The binder covers an exposed strand of the curli assembly protein CsgC from Pusillimonas, together with a neighbouring loop. Every structure and binding outcome described here is computed, not measured.

Target sequence: MNADTDLQVWLETQAQTRPGIIVPYVQSSHSTHLRYLLRTTVTRGGSSSRVSQGGMLEVPAGTAVPLPRLAVSQPDGQCRIELVLAEKKGSERHYEFDCASARPAAGY

Starting minibinder: HNEKDEYVIVEIDFAENLITIGENTELEVIPEDGYVYIKIIVTHKGKEIVLEYRRKYEKNGKLRFKIKL

Here is the predicted structure of the unmutated complex.
């Protein structure tokens, strides 16, 4: 009955890409289908950019599933990601990240 | 400087699941049955330019918008 660990969400950096690409991942303890809304905001000096994407995500139990990636044209800005996930009959779950907190992607 | 020569580029690559946008741009991408709804807001010189599109969704496709400021 404890649901606070049934979803895990994190950011990874995609190694070796030139503009710095961040990929959000979702992992669930149970197979589920999620509606997602992903919002990325990048601010640099006096400018900002924002991307909102929505869709459905199939998440097999125990599998880390990637969400859409964003390539930014100004790599030295501040970058924040907001993610809302909802099961078909469930309440929404909200996550916020600083893109600088992204972990390196697995690999050599 | 001639404002007709300034552009903002927005690209959506469905095959790579990758979005590229320029400065002072908001982009909303919502898939719907068989198509994708796209809203672009570009702020230029304190004014907003708002564009809305519906495009046929192509899983391996790429959409590119060149917006004149």

The binder's third strand and the loop before it pair, backbone to backbone, with target S48 through G54. Its second strand pairs with target R69 and A71, while binder I19, I21 and L27 gather around target V51. Each mutant is made from the reference, the best design so far, and compared with it. All mutations are in the binder.

## Mutant 1

Problem: What does N17→Y + I21→L do to the starting design?

Solution: Predicted affinity falls sharply. Binder N17 lies against target P68 and pairs with the R69 backbone, while binder I21, in the loop, touches target V51. The mutant cannot be placed reliably on the target, so its contacts offer no explanation.

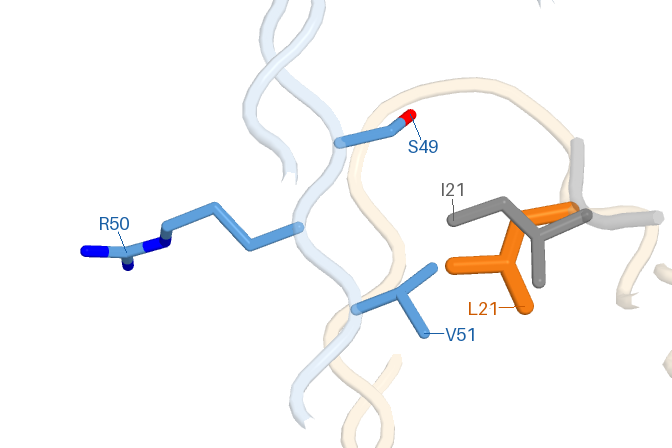
Binder I21→L near target S49, R50 and V51, with the old side chain gray, the new one orange and target residues blue. Dashes in these pictures mark polar contacts in a single prediction; the text follows the consensus of the predictions, so the two can differ.

## Mutant 2

Problem: How does T20→W + N24→H fare?

Solution: The pair is predicted to be very harmful. In the reference, strand residue T20 only grazes target A71, but loop residue N24 rests on target S47 and hydrogen-bonds to the S48 backbone. The mutant's placement is uncertain; histidine may fit poorly where the small amide sits.

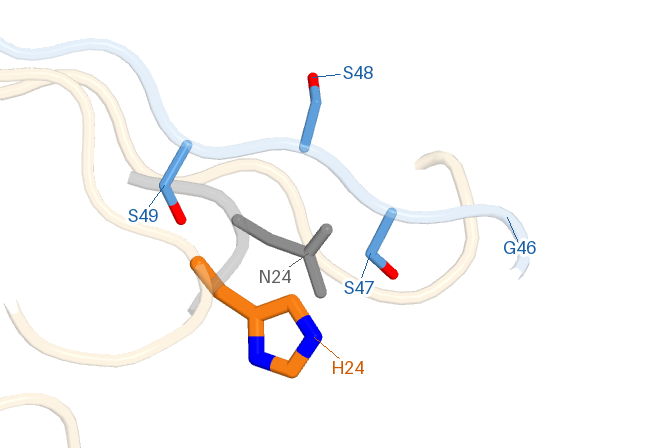
Binder N24→H beside target G46 through S49.

## Mutant 3

Problem: What happens with T20→W + E23→S?

Solution: Predicted affinity is lower. W20 settles against target A71, but shortening loop residue E23 gives up packing on target S47 and Q74. Binder I19 and P31 also lose their contacts with target L70 and G54, respectively. Since W20 allows a defined complex here, N24→H is the likelier cause of the previous, larger drop.

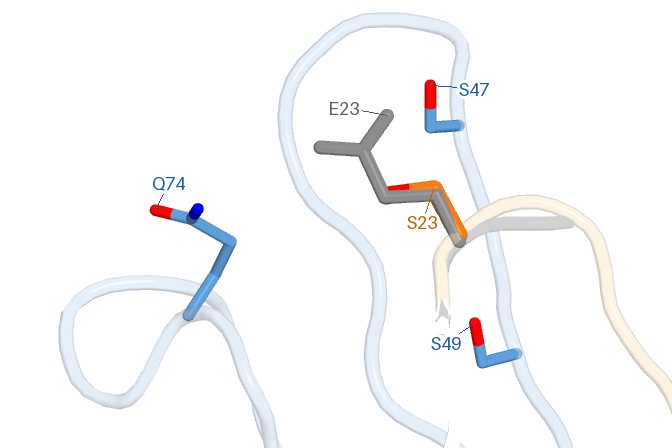
Binder E23→S with target S47, S49 and Q74.

## Mutant 4

Problem: Which way does V8→S + P31→K move predicted affinity?

Solution: It rises, and this mutant becomes the reference. Position 8, in the first strand, has no lasting target contact either way. In the third strand, P31 merely leans on target G54, whereas K31 forms a backbone hydrogen bond with it. Proline lacks a backbone NH, so replacing it plausibly extends the strand pairing, though V8→S may contribute indirectly.

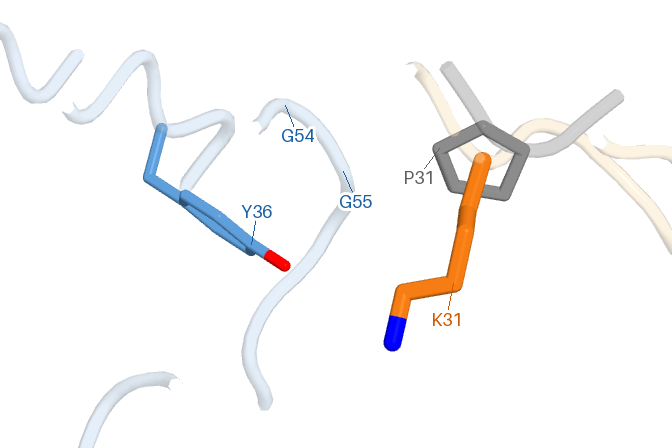
Binder P31→K near target Y36, G54 and G55.

## Mutant 5

Problem: How does L18→Q + N24→A compare with the new reference?

Solution: It is expected to be a much weaker binder. Second-strand L18 packs against target R69, L70 and A71, while polar Q18 keeps only R69. A24 retains its backbone bonds but loses the amide's bond to target S48 and the packing on S47. Either mutation could account for the drop.

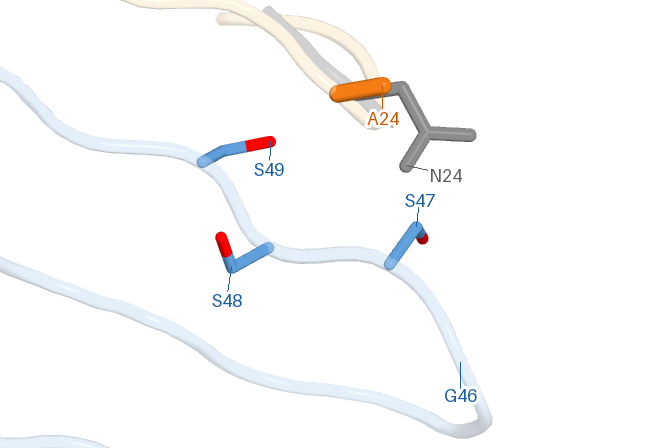
Binder N24→A alongside target G46 through S49.

## Mutant 6

Problem: What follows from L18→I + V29→Y?

Solution: Predicted affinity falls. Y29 keeps the third strand's backbone pairing and adds packing and a hydrogen bond to target Q53, and binder E16 gains a salt bridge to target R18. However, I18 hardly reaches the target, and binder I19 loses its backbone bonds to target R69 and A71 and its contact with L70. A loosened second strand may outweigh the gains.

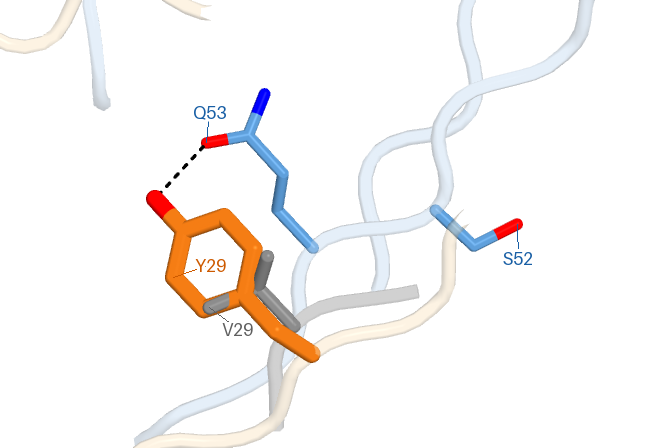
Binder V29→Y next to target S52 and Q53.

## Mutant 7

Problem: What is the effect of N24→S + E28→R?

Solution: The pair is predicted to be harmful. Serine, like alanine, preserves the backbone bonds at position 24 but loses the side-chain contacts with target S47 and S48, probably because it is too short. Third-strand R28 touches target S52 as glutamate does, while binder E26 loses its salt bridge to target R50.

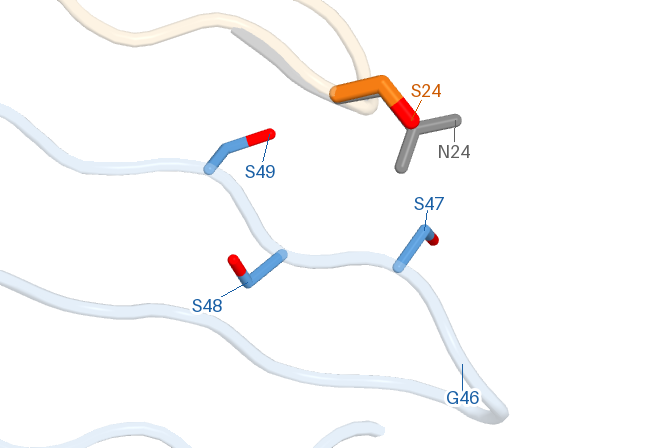
Binder N24→S with target G46 through S49.

## Mutant 8

Problem: Where does N17→L + V29→N leave predicted affinity?

Solution: It is lower. Both strand positions keep their backbone bonds, but L17 no longer rests on target P68. Binder L18 and I19 lose target L70, and binder N24 loses its bond to target S49. Asparagine also favors strands less than valine does, which may add to the cost.

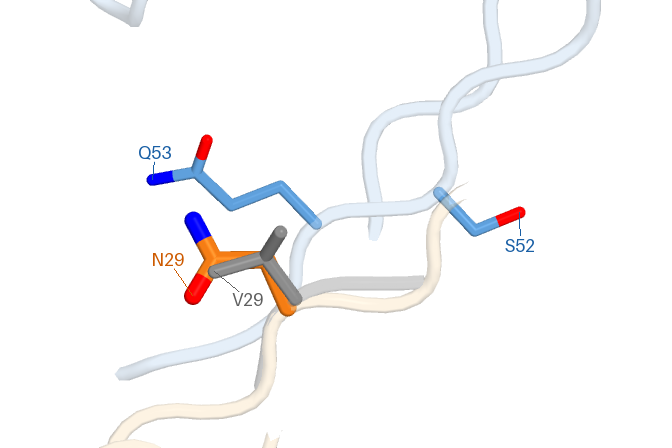
Binder V29→N beside target S52 and Q53.

## Mutant 9

Problem: How does the design respond to I30→H + K31→S?

Solution: A weaker binder is expected. Position 30 only brushes the target before and after, but S31 loses the backbone bond to target G54. Serine has the backbone needed for that bond, so the end of the third strand may be fraying. A new salt bridge from binder E23 to target R44 does not compensate.

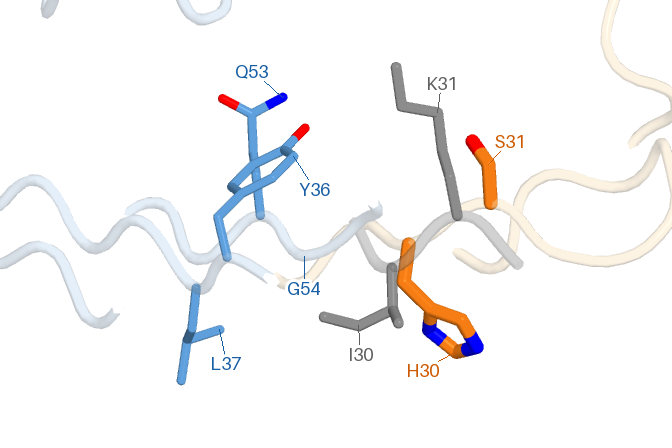
Binder I30→H + K31→S near target Y36, L37, Q53 and G54.

## Mutant 10

Problem: What comes of the loop mutations E16→K + E23→Q?

Solution: They are predicted to be harmless, with no gain, so the reference stays. K16 loses the salt bridge to target R69 but keeps a backbone bond to it. Position 23 trades target Q74 for S47, and binder L18 loses target L70. Tolerance of the charge reversal suggests that the salt bridge is dispensable.

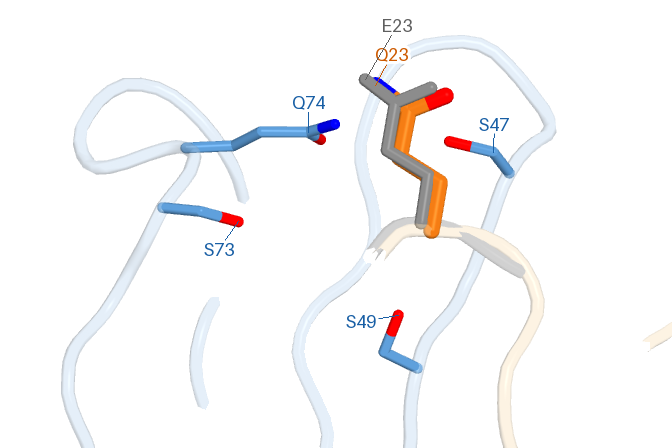
Binder E23→Q among target S47, S49, S73 and Q74.

## Mutant 11

Problem: How does I21→Y + T25→V perform?

Solution: Predicted affinity is higher, and both mutations are carried forward. Y21 keeps the packing on target S49 and V51 and adds a hydrogen bond to the A71 backbone, which isoleucine's side chain cannot make. Strand-favoring V25 stays paired with target R50 and bonds to S49 in place of S48. These changes apparently outweigh binder L18 losing target L70, and binder I19 losing its V51 packing and R69 backbone bond.

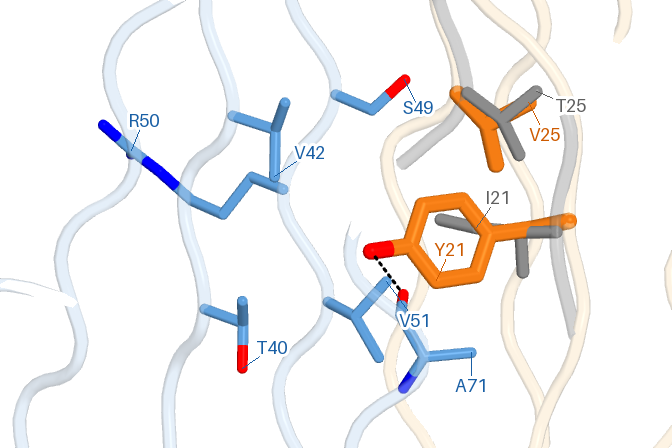
Binder I21→Y + T25→V with target S49, R50, V51 and A71.

## Mutant 12

Problem: What does Y21→V + E28→D do to this reference?

Solution: Predicted affinity falls. The small V21 still touches target V51 but loses S49 and the bond to A71. D28 gains a hydrogen bond to target S52, and binder I19 picks up contacts with target V51 and A71. Losing the ring's reach is the likelier cause, although it is not tested alone.

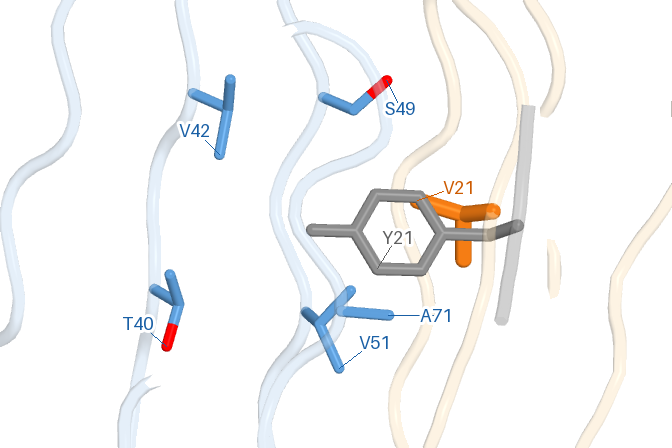
Binder Y21→V near target T40, V42, S49, V51 and A71.

## Mutant 13

Problem: Does N17→M + E28→Y alter predicted affinity?

Solution: It is about the same, and the reference stands. Flexible M17 keeps target P68 and the R69 backbone bond while also reaching L67. Y28 lies more fully against target S52, but binder I30 loses target G54. The added packing brings no evident net benefit.

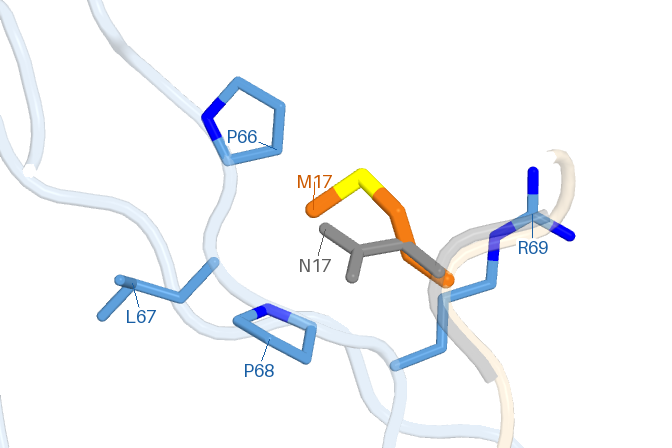
Binder N17→M along target P66 through R69.

## Mutant 14

Problem: What results from E16→Q + L27→F?

Solution: Predicted affinity is far lower. Q16 loses the salt bridge to target R69, yet mutant 10 tolerates that loss. Suspicion therefore falls on F27, whose ring may be too bulky for the middle of the third strand. The contacts do not show this: F27 still pairs with target R50 and S52 and touches V51.

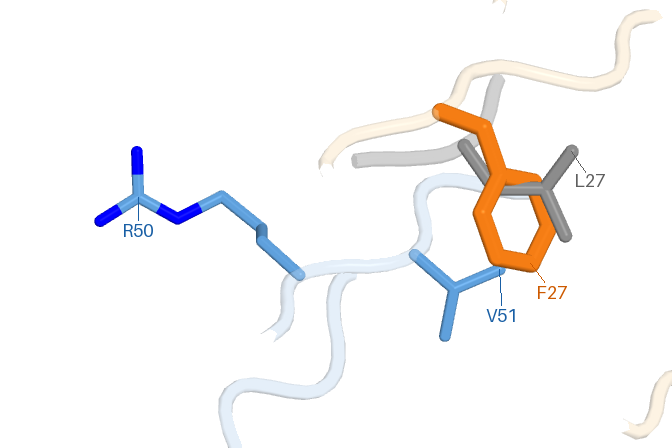
Binder L27→F beside target R50 and V51.

## Mutant 15

Problem: How does the loop take Y21→W + G22→S?

Solution: The pair is predicted to be harmless but no improvement, and is not kept. W21 holds target V51 while losing S49 and the A71 bond, and S22 gives up glycine's backbone bond to target S49. A large aromatic surface at position 21 may therefore matter more than tyrosine's hydroxyl.

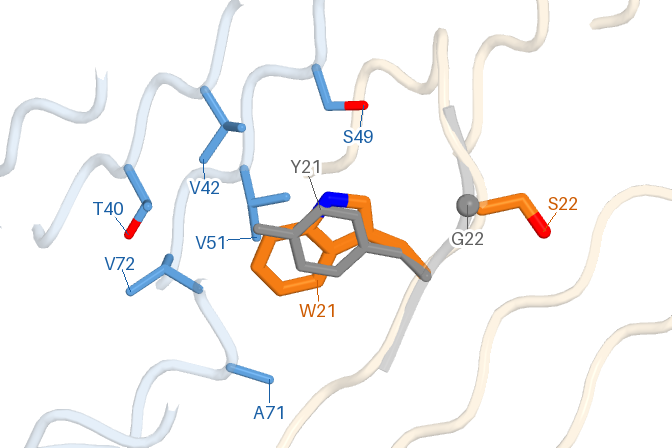
Binder Y21→W + G22→S with target T40, V42, S49, V51 and A71.

## Mutant 16

Problem: What is expected of K4→E + N60→D?

Solution: The pair is predicted to be helpful and joins the reference. Both positions sit in loops without lasting target contact before or after, so direct contacts do not explain the gain. A more negative binder might complement target R18, R50 and R69, but that is conjecture.

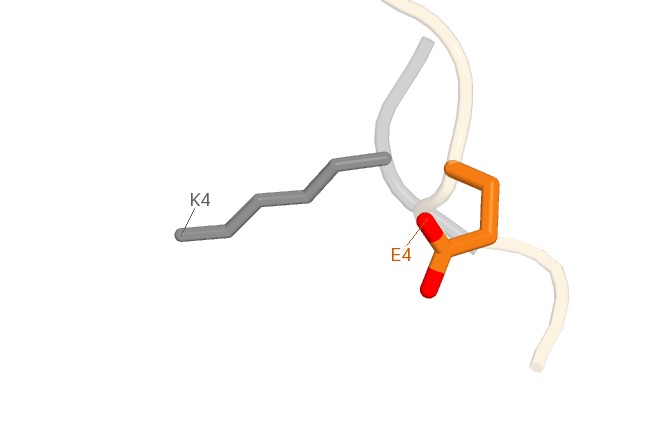
Binder K4→E, with the old binder overlaid on the new pose and no target residue near enough to draw.

## Mutant 17

Problem: How does V25→T + L27→I compare?

Solution: Predicted affinity is essentially unchanged, and the reference remains. T25 keeps the backbone bonds to target S49 and R50, and I27 reproduces leucine's pairing and its contact with target V51, though binder I30 loses target G54. Similar sizes seem interchangeable here, which hints that Y21 supplies most of the gain in mutant 11.

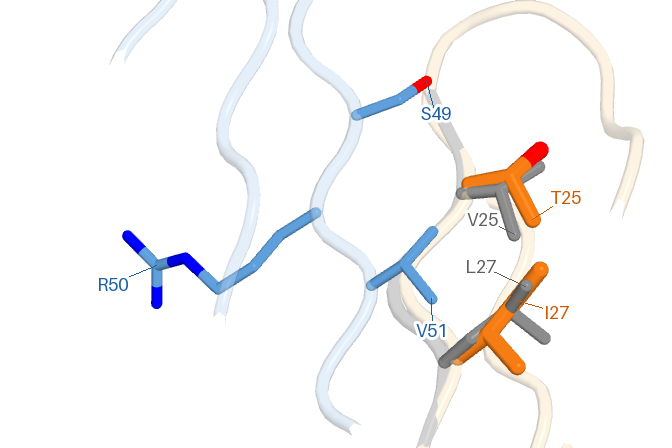
Binder V25→T + L27→I along target S49, R50 and V51.

## Mutant 18

Problem: What does E16→D + I30→E bring?

Solution: This is expected to be a far weaker binder. The shorter D16 keeps the salt bridge to target R69 and adds a backbone bond there, but loses target R18. E30 still touches target G54 and gains a salt bridge to R35. These contacts poorly explain so large a drop; replacing strand-favoring isoleucine may destabilize the third strand.

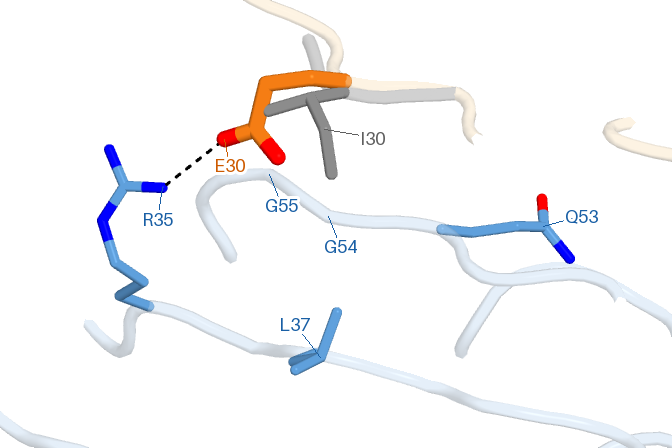
Binder I30→E near target R35, L37, Q53, G54 and G55.

## What the target wants

The best design is mutant 16, which carries K4→E + V8→S + I21→Y + T25→V + P31→K + N60→D. Its predicted affinity is far higher than the starting design's, and its interface is modelled with confidence.

Final sequence: HNEEDEYSIVEIDFAENLITYGENVELEVIKEDGYVYIKIIVTHKGKEIVLEYRRKYEKDGKLRFKIKL

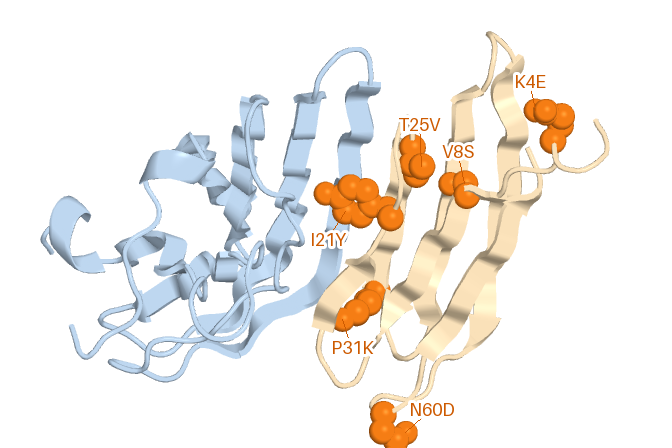
The final complex, with the target pale blue, the binder pale orange and side chains that differ from the start as orange spheres.

The predictions favor continuous backbone pairing from binder positions 24, 25, 27, 29 and 31 to target S48 through G54. Along that edge they favor asparagine at 24, valine or threonine at 25, leucine or isoleucine at 27, valine at 29, isoleucine at 30, and lysine over proline or serine at 31. Beside it, they favor an aromatic residue at binder 21 against target V51, leucine at binder 18 against target I21, R69 and A71, and asparagine or methionine at binder 17 against target P68. Extra negative charge away from the interface may help.

Because the mutations come in pairs, these individual preferences are inferences. The predictions argue against replacing binder N24 or L18, shrinking position 21, putting a ring at 27 or making 30 polar. They also discourage trading backbone pairing for an extra side-chain hydrogen bond or salt bridge.